# Side chain replacements in a minibinder for phosphoribosyl-AMP cyclohydrolase

The surface that this binder covered on phosphoribosyl-AMP cyclohydrolase was made mostly of loops. It included a stretch rich in glycine and serine, a neighbouring strand and turn, and a partly hydrophobic segment at the C-terminus. The binder was a 79-residue protein with four helices.

Target sequence: MEINFRHEINGQKVITAIAQDWKTGQILMVANMNKDALQKTIETGKAHYWSTSRNSQWLKGESSGHTQEVKEILVDCDMDAVVLKVKQNGAACHEGYFSCFFRKLNTKNIENFNEEDLETILEKVFNPDDVY

Starting binder sequence: GEEELEEAIKYYFPKLPNYDFDSEEGALAFLKFYRARYEYLKLKGDREEMRMMAAYMVHMFRMLGREDEAEETIREFKQ

Co-folded model of the target and the binder:
């Protein structure tokens, strides 16, 4: 059997990866993995992803130290998506939230909503604007 | 110099997952990593990444109740 890297983005075959807090089950982020990123994740025990915007692989937390220690990898029935059960060191979100899913969408019409329809539901773990 | 700072970063980074991020021991370990990266980025002239490292250090100092050191970090970056 093999992992089905079925999606092609900018010449890279990728799968969807969901990072989930290993203790609470909180969904932390969604990103892409190519084959090498998944392999390095397995080898190192730390989450590696593929950035479609930068067209490069990265080790999550390589700059901030906010790495994701992988406890378990779950694969879906089609072999084209994974869930990483992780111990999140620090914050998953660059803006300082523990999860990238820190806003609730409160709208009945996706074609006509505004900032007031996005309710912040988490507190920051750290604030990057403390130094300007 | 530069080589010593690169070696320090390579030494501290792999150890960070051994610590709880919100613990005193964790804060101290992260501070060593952030300081080494800050000094390295200073040699490279990367002001935006220096700002981010300073912000991370400020967070750790405040978590430790060391506000004077947090404020000194801000003053140092602004010089």
């Amino acid at each position: 059997m093999e992992i089905n890297f079925r999606h092609e983005i900018n010449g890279q075959k990728v799968i969807t990866a969901i990072a989930q807090d290993w203790k609470t089950g909180q969904i932390l982020m969604v990103a892409n993995m190519n084959k090498d990123a998944l392999q390095k994740t397995i080898e190192t025990g730390k989450a590696h992803y593929w950035s479609t915007s930068r067209n490069s692989q990265w080790l999550k937390g390589e700059s901030s130290g906010h790495t994701q220690e992988v406890k378990e990898i779950l694969v879906d029935c089609d072999m084209d998506a994974v869930v990483l059960k992780v111990k999140q060191n620090g914050a998953a979100c660059h803006e300082g939230y523990f999860s990238c899913f820190f806003r609730k969408l409160n709208t009945k019409n996706i074609e006509n909503f505004n900032e007031e329809d996005l309710e912040t539901i988490l507190e920051k773990v750290f604030n990057p604007d403390d130094v300007y | 110099g530069e080589e010593e700072l690169e070696e320090a970063i390579k030494y501290y980074f792999p150890k960070l997952p051994n610590y709880d991020f919100d613990s005193e021991e964790g804060a101290l370990a992260f501070l060593k990593f952030y300081r080494a990266r800050y000094e390295y980025l200073k040699l490279k002239g990367d002001r935006e990444e220096m700002r981010m490292m300073a912000a991370y250090m400020v967070h750790m100092f405040r978590m430790l109740g060391r506000e004077d050191e947090a404020e000194e970090t801000i003053r140092e970056f602004k010089q």

All structures and outcomes here were predicted computationally, and none was tested by experiment. In each trial, a script made one or more replacements in the incumbent, the best design up to that point.

## Trial 1: Ala55

Changing alanine 55 to valine, in the binder's third helix, was predicted to improve binding greatly. Alanine had rested against the target's Pro128 and Val131, and valine kept both while also reaching Phe126. Its branched side chain probably filled this hydrophobic patch better, outweighing the contacts lost by binder Pro17 and Met52. The variant became the incumbent.

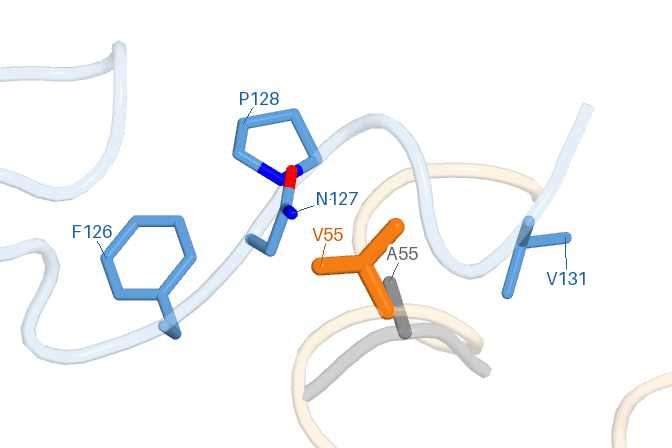
Alanine 55 (gray) to valine (orange), with target Phe126, Asn127, Pro128 and Val131 in blue. Only one of the repeated predictions is pictured each time, with dashes for its possible hydrogen bonds; a bond that most other predictions lack is treated as absent in the text.

## Trial 2: Phe13

With phenylalanine 13 changed to alanine in the first helix, the design ranked lower. The ring had lain across target Leu59, Gly61, Glu62 and Thr67, a surface that a methyl group was apparently too small to reach. Despite gains elsewhere, including a salt bridge from binder Asp22 to target Lys87, Phe13 stayed.

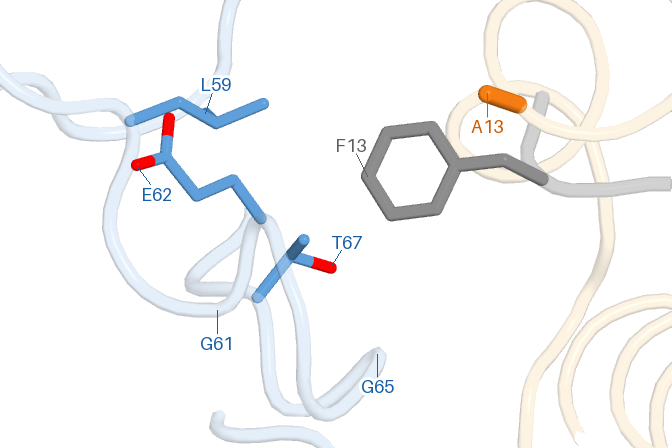
Phenylalanine 13 to alanine, beside target Leu59, Gly61, Glu62 and Thr67.

## Trial 3: Phe13, Leu16 and Glu49

Phenylalanine 13 to leucine, leucine 16 to lysine and glutamate 49 to alanine together ranked worse and were dropped. The binder shifted, and its Lys16 took over contact with target Glu62 and Thr67, while Leu13 and Ala49 found no lasting partner. Binder Arg37 also let go of target Ser63. Losing the ring may have mattered again, but the replacements could not be judged separately.

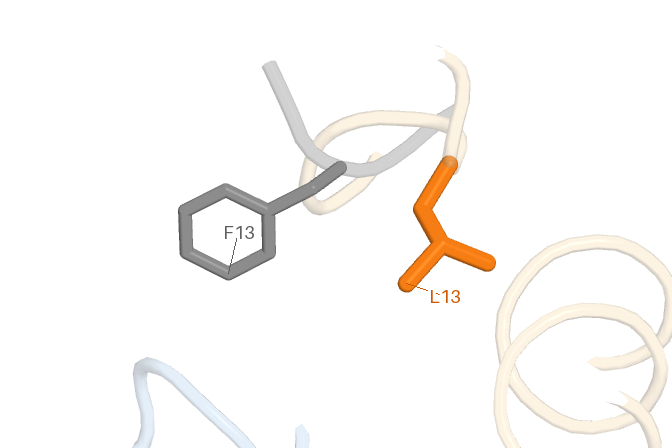
Phenylalanine 13 to leucine, with the old binder superimposed on the new pose and no target residue near enough to draw.

## Trial 4: Arg37

The variant with arginine 37 changed to valine, in the second helix, was predicted to bind more weakly. Arginine had leaned on target Ser63 and hydrogen-bonded to its backbone. Valine, short and lacking a side chain donor, did neither, which probably explained the decline. The incumbent stood.

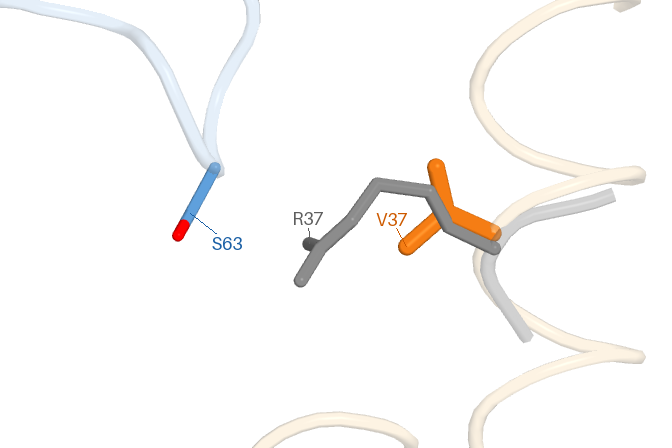
Arginine 37 to valine, near target Ser63.

## Trial 5: Pro14

Proline 14 to aspartate ranked higher and was carried forward. Neither residue made a persistent contact with the target, so the interface did not explain the gain. One possibility is that removing a proline steadied the first helix next to Phe13.

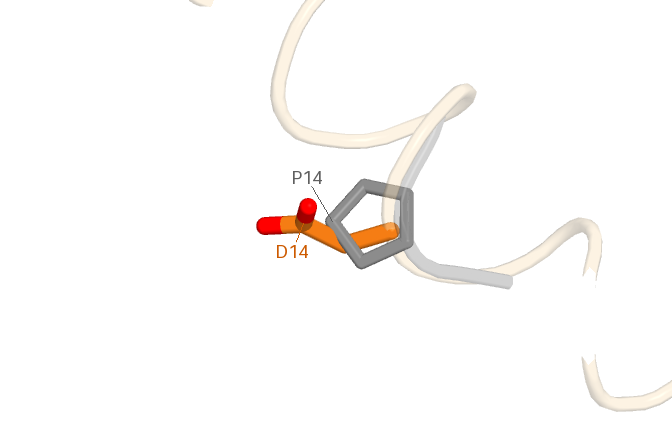
Proline 14 to aspartate, with no target residue close enough to show.

## Trial 6: Phe13, Phe30 and Tyr34

Combining phenylalanine 13 to arginine, phenylalanine 30 to glutamine and tyrosine 34 to glutamine was predicted to impair binding severely. In a shifted pose, Arg13 formed a salt bridge with target Glu62, and the glutamines hydrogen-bonded to the target backbone between Glu62 and Ser64. However, position 13 left target Leu59 and Thr67, and binder Asp20 and Arg37 lost their partners. The new polar contacts seemed a poor exchange for aromatic packing, and the set was discarded.

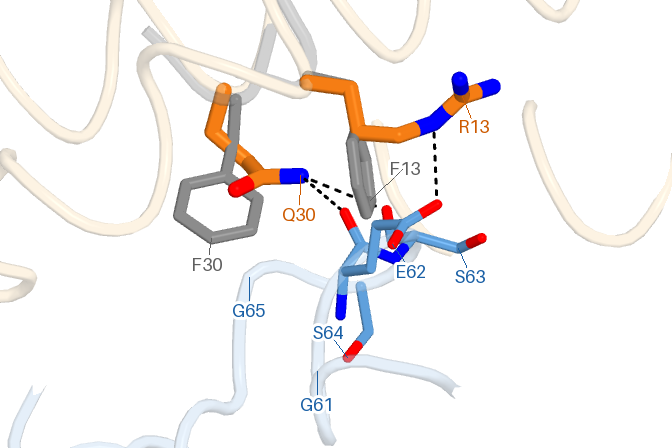
Phenylalanine 30 to glutamine and phenylalanine 13 to arginine along target Gly61 to Gly65, with the old binder superimposed on the new pose.

## Trial 7: Leu43

Leucine 43 to isoleucine left the ranking about the same. This conservative replacement in the second helix made no steady contact with the target before or after, and the incumbent kept its leucine.

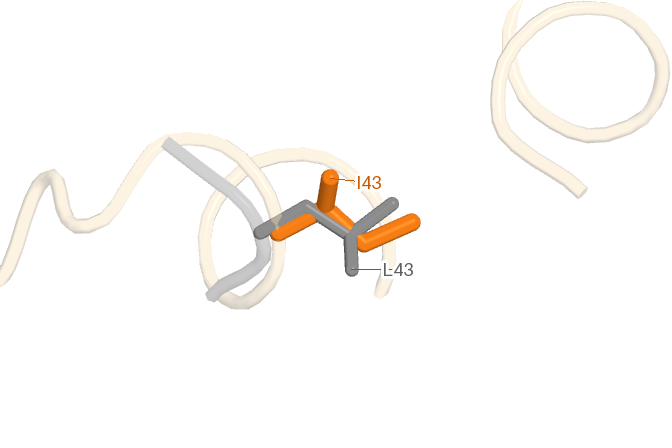
Leucine 43 to isoleucine, with no target residue within drawing range.

## Trial 8: Tyr34

The design ranked far lower when tyrosine 34 was changed to leucine. From the second helix, tyrosine had covered target Ser64 and hydrogen-bonded to its backbone, whereas leucine only grazed it. Binder Asp20, Phe21 and Phe33 lost contacts too. The loop's exposed backbone appeared to suit a ring tipped with a hydroxyl, and Tyr34 was retained.

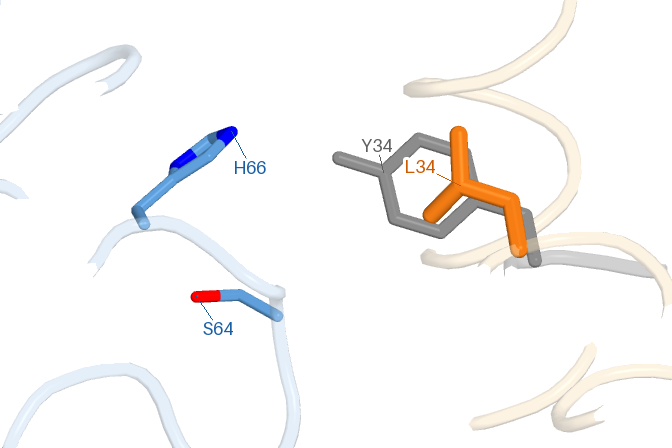
Tyrosine 34 to leucine, next to target Ser64 and His66.

## Trial 9: Phe33, Arg51 and Phe77

Much weaker binding was predicted for phenylalanine 33 to arginine, arginine 51 to tyrosine and phenylalanine 77 to methionine. In the incumbent, Phe33 had touched target Ser63, Arg51 had hydrogen-bonded to the backbone of target Pro128 and Val131, and Phe77 had sat against that same valine. The variant could not be placed reliably on the target, so its contacts were unknown, and it was set aside.

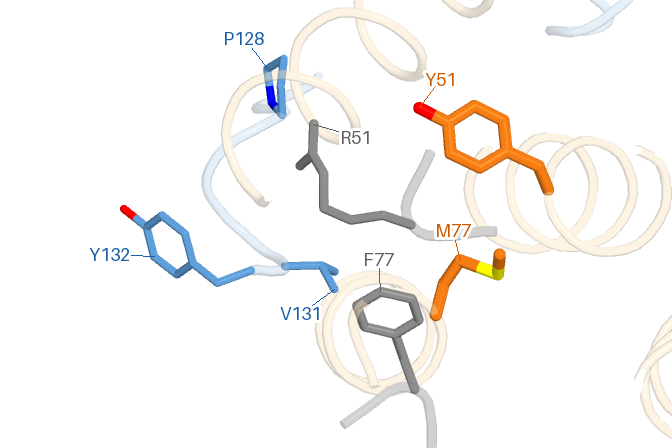
Arginine 51 to tyrosine and phenylalanine 77 to methionine, overlaid on the earlier pose beside target Pro128, Val131 and Tyr132.

## Trial 10: Tyr56, Met60 and Phe61

Tyrosine 56 to tryptophan, methionine 60 to asparagine and phenylalanine 61 to histidine, all in the third helix, gave a design predicted to bind more tightly. Trp56 kept tyrosine's contacts with target Ser64, His66 and Phe126, while positions 60 and 61 stayed out of regular contact. In the binder's loop, Tyr19 and Phe21 gained backbone hydrogen bonds to target Asn89, and Phe21 reached target Val125.

The larger ring may have helped seat the binder, but no single replacement could be credited. All three entered the incumbent.

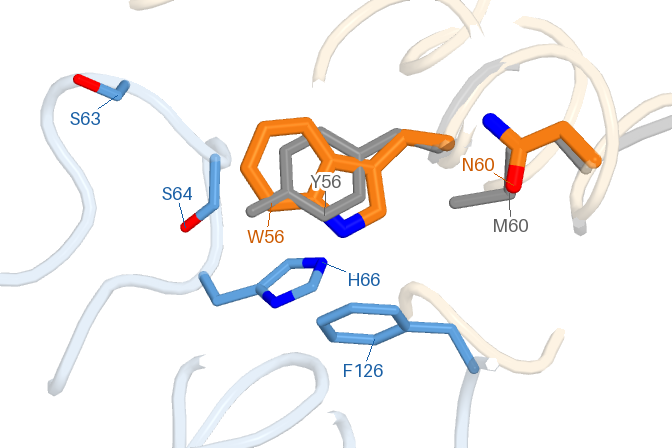
Tyrosine 56 to tryptophan and methionine 60 to asparagine, with target Ser63, Ser64, His66 and Phe126.

## Trial 11: Phe30, Tyr34 and Arg62

Phenylalanine 30 to tyrosine, tyrosine 34 to leucine and arginine 62 to methionine ranked far worse and were not kept. Phe30 had covered target Gly65, Tyr34 had hydrogen-bonded to target Ser64 and His66, and Arg62 had formed a salt bridge with target Asp130. No dependable pose emerged for the variant. Leu34 had already been costly alone, so the roles of the other replacements remained open.

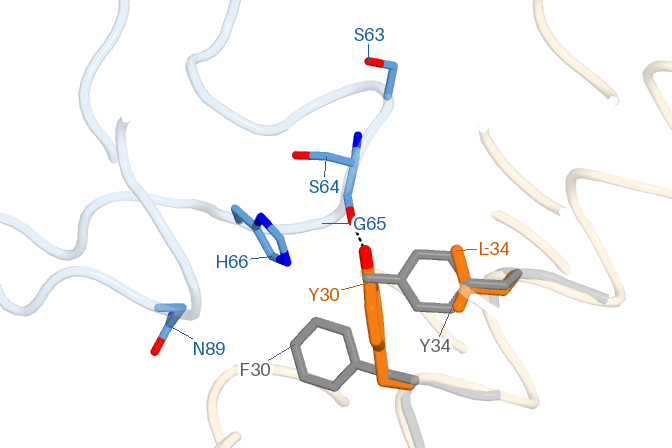
Phenylalanine 30 to tyrosine and tyrosine 34 to leucine, with target Ser63 to His66 and Asn89.

## Trial 12: Leu16, Phe33 and Trp56

A variant carrying leucine 16 to asparagine, phenylalanine 33 to glutamate and tryptophan 56 to glutamine ranked far below the incumbent. Leu16 had only brushed the target, but Phe33 had met target Ser63, and Trp56 had spanned target Ser64, His66 and Phe126. Removing those rings plausibly did the damage, although the new pose was too uncertain to interpret. Nothing was carried forward.

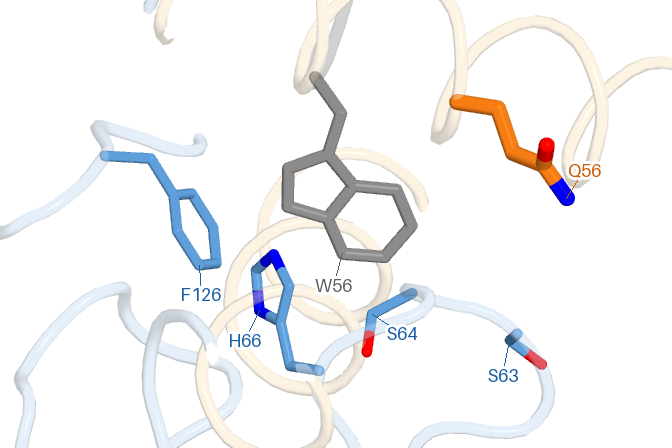
Tryptophan 56 to glutamine, overlaid on the earlier pose near target Ser63, Ser64, His66 and Phe126.

## Trial 13: Leu43

Leucine 43 to isoleucine, tried on the updated incumbent, again ranked about level. Neither side chain engaged the target consistently, and leucine remained.

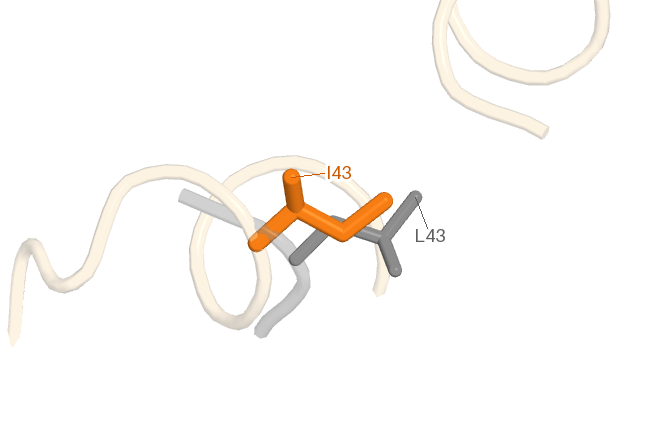
Leucine 43 to isoleucine, too far from the target for any of its residues to appear.

## Trial 14: Phe77

Phenylalanine 77 to alanine, in the fourth helix, was predicted to impair binding sharply. Alanine scarcely reached target Val131, where the ring had rested, and binder Arg51 lost its hydrogen bonds to the backbone of target Pro128 and Val131. This suggested that Phe77 both covered the valine and helped hold the target's tail against Arg51. The incumbent was unchanged.

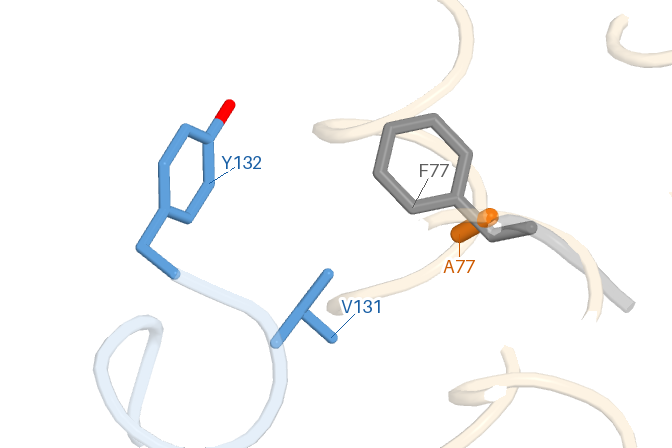
Phenylalanine 77 to alanine, beside target Val131 and Tyr132.

## Trial 15: Phe13, Arg51 and Phe77

Together, phenylalanine 13 to isoleucine, arginine 51 to glutamate and phenylalanine 77 to serine ranked much worse and were rejected. Ile13 touched target Ser63 and Gly65 in place of the ring's former partners. Glu51 and Ser77 both contacted target Tyr132, the serine through a hydrogen bond, but neither held Val131. Glutamate cannot donate arginine's hydrogen bonds to the backbone, which may have contributed.

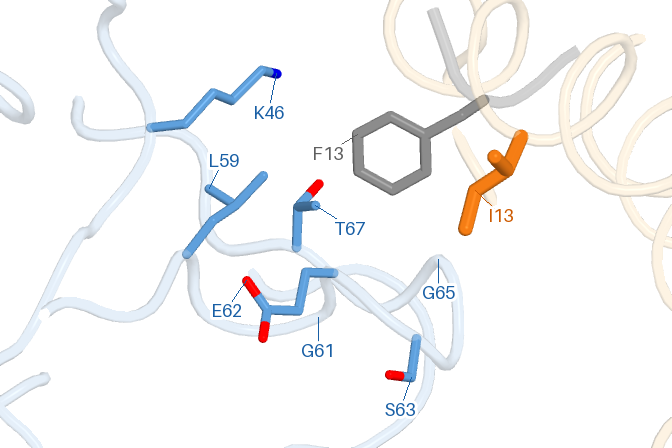
Phenylalanine 13 to isoleucine, among target residues including Leu59, Glu62, Ser63, Gly65 and Thr67.

## Trial 16: Tyr34, Met52 and Trp56

With tyrosine 34 to serine, methionine 52 to tyrosine and tryptophan 56 to asparagine, the binder was predicted to bind far more weakly. Ser34 lost its hold on the target, and Asn56 hydrogen-bonded to the backbone of target Ser64 but gave up tryptophan's broad packing. Tyr52 settled against target Phe126, apparently too little compensation for the missing rings. The incumbent held.

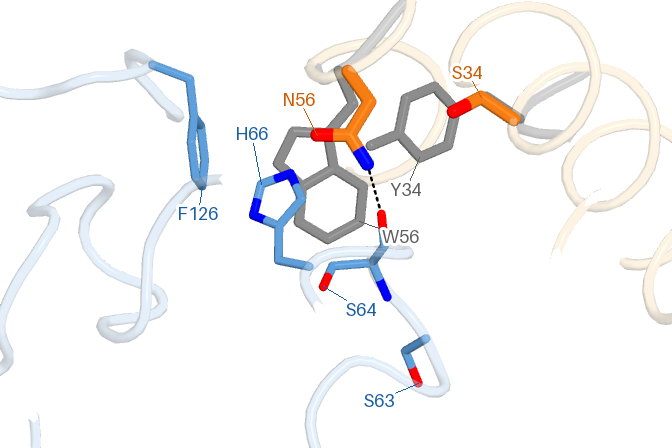
Tryptophan 56 to asparagine and tyrosine 34 to serine, with target Ser63, Ser64, His66 and Phe126.

## Trial 17: Phe13

Phenylalanine 13 to asparagine ranked far lower. Contacts with target Leu59, Glu62 and Thr67 disappeared while the rest of the interface stayed intact. That pointed to the ring's own packing as the important feature, and Phe13 was kept.

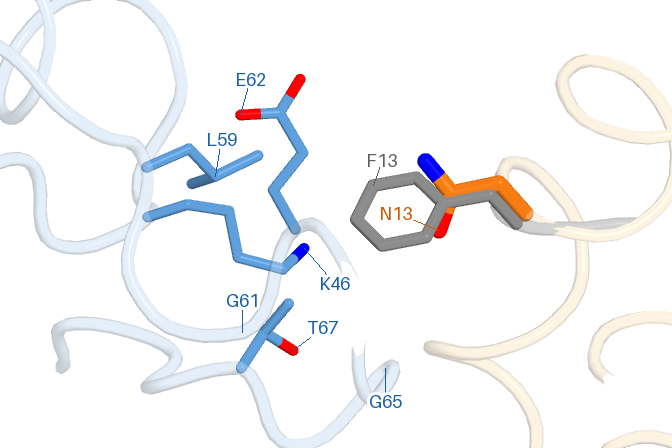
Phenylalanine 13 to asparagine, near target residues including Leu59, Glu62 and Thr67.

## Trial 18: Tyr19, Phe21 and Trp56

Tyrosine 19 to valine, phenylalanine 21 to histidine and tryptophan 56 to asparagine were predicted to impair binding greatly. His21 hydrogen-bonded to target His66 and still touched Gly90, but the binder's loop lost its backbone bonds to target Asn89, its contact with Val125 and its salt bridge to Lys87. Asn56 merely skimmed target His66. Either the loop changes or the smaller residue 56 could have been responsible, and the variant was dropped.

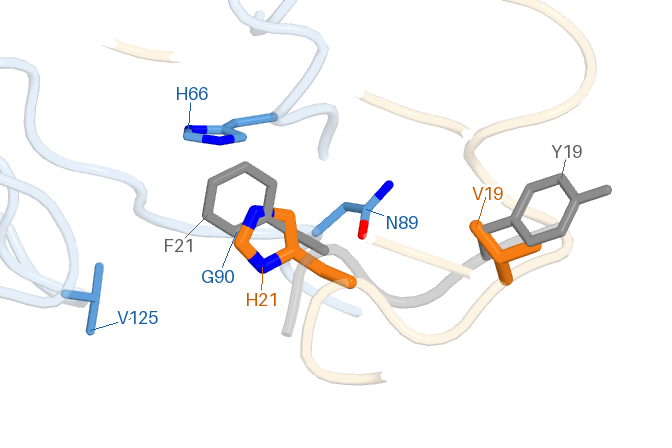
Phenylalanine 21 to histidine and tyrosine 19 to valine, with target His66, Asn89, Gly90 and Val125.

## The final design

The best design was the incumbent from trial 10. It carried alanine 55 to valine, proline 14 to aspartate, tyrosine 56 to tryptophan, methionine 60 to asparagine and phenylalanine 61 to histidine. It ranked far better than the start, and its interface was predicted with confidence.

Final binder sequence: GEEELEEAIKYYFDKLPNYDFDSEEGALAFLKFYRARYEYLKLKGDREEMRMMAVWMVHNHRMLGREDEAEETIREFKQ

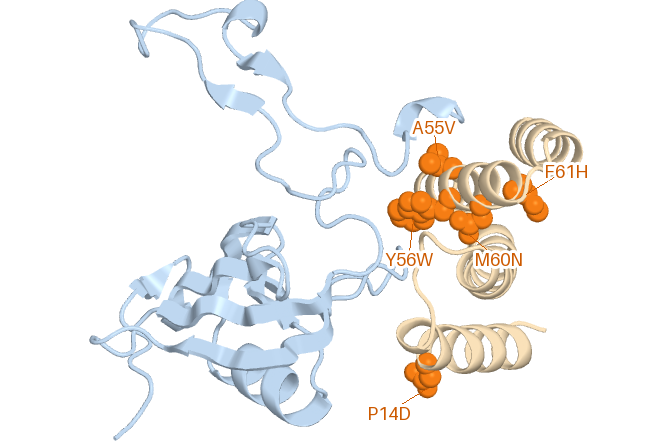
The final complex, with the target in pale blue, the binder in pale orange and side chains that differ from the start as orange spheres.

## What this target wants from a binder

Along the target's glycine- and serine-rich loop, the predictions favored large side chains that covered the surface or reached its backbone. Single replacements supported phenylalanine at binder position 13, tyrosine at 34 and arginine at 37. The binder's rings at 21, 30, 33 and 56 also carried the interface, with Trp56 linking that loop to target Phe126, but these were only changed in combinations.

At the target's C-terminus, the predictions favored close hydrophobic packing, with valine at binder position 55 and phenylalanine at 77 each ranking far above alanine. Binder Arg51 added hydrogen bonds to the backbone there, while Arg62 and Asp20 paired with target Asp130 and Lys87, respectively. None of these charged residues was tested alone.

The predictions disfavored exchanging interface aromatics for smaller or polar side chains, even when new hydrogen bonds or salt bridges appeared. They favored keeping those rings, filling the hydrophobic patch beside position 55 and, away from direct contact, using aspartate rather than proline at position 14.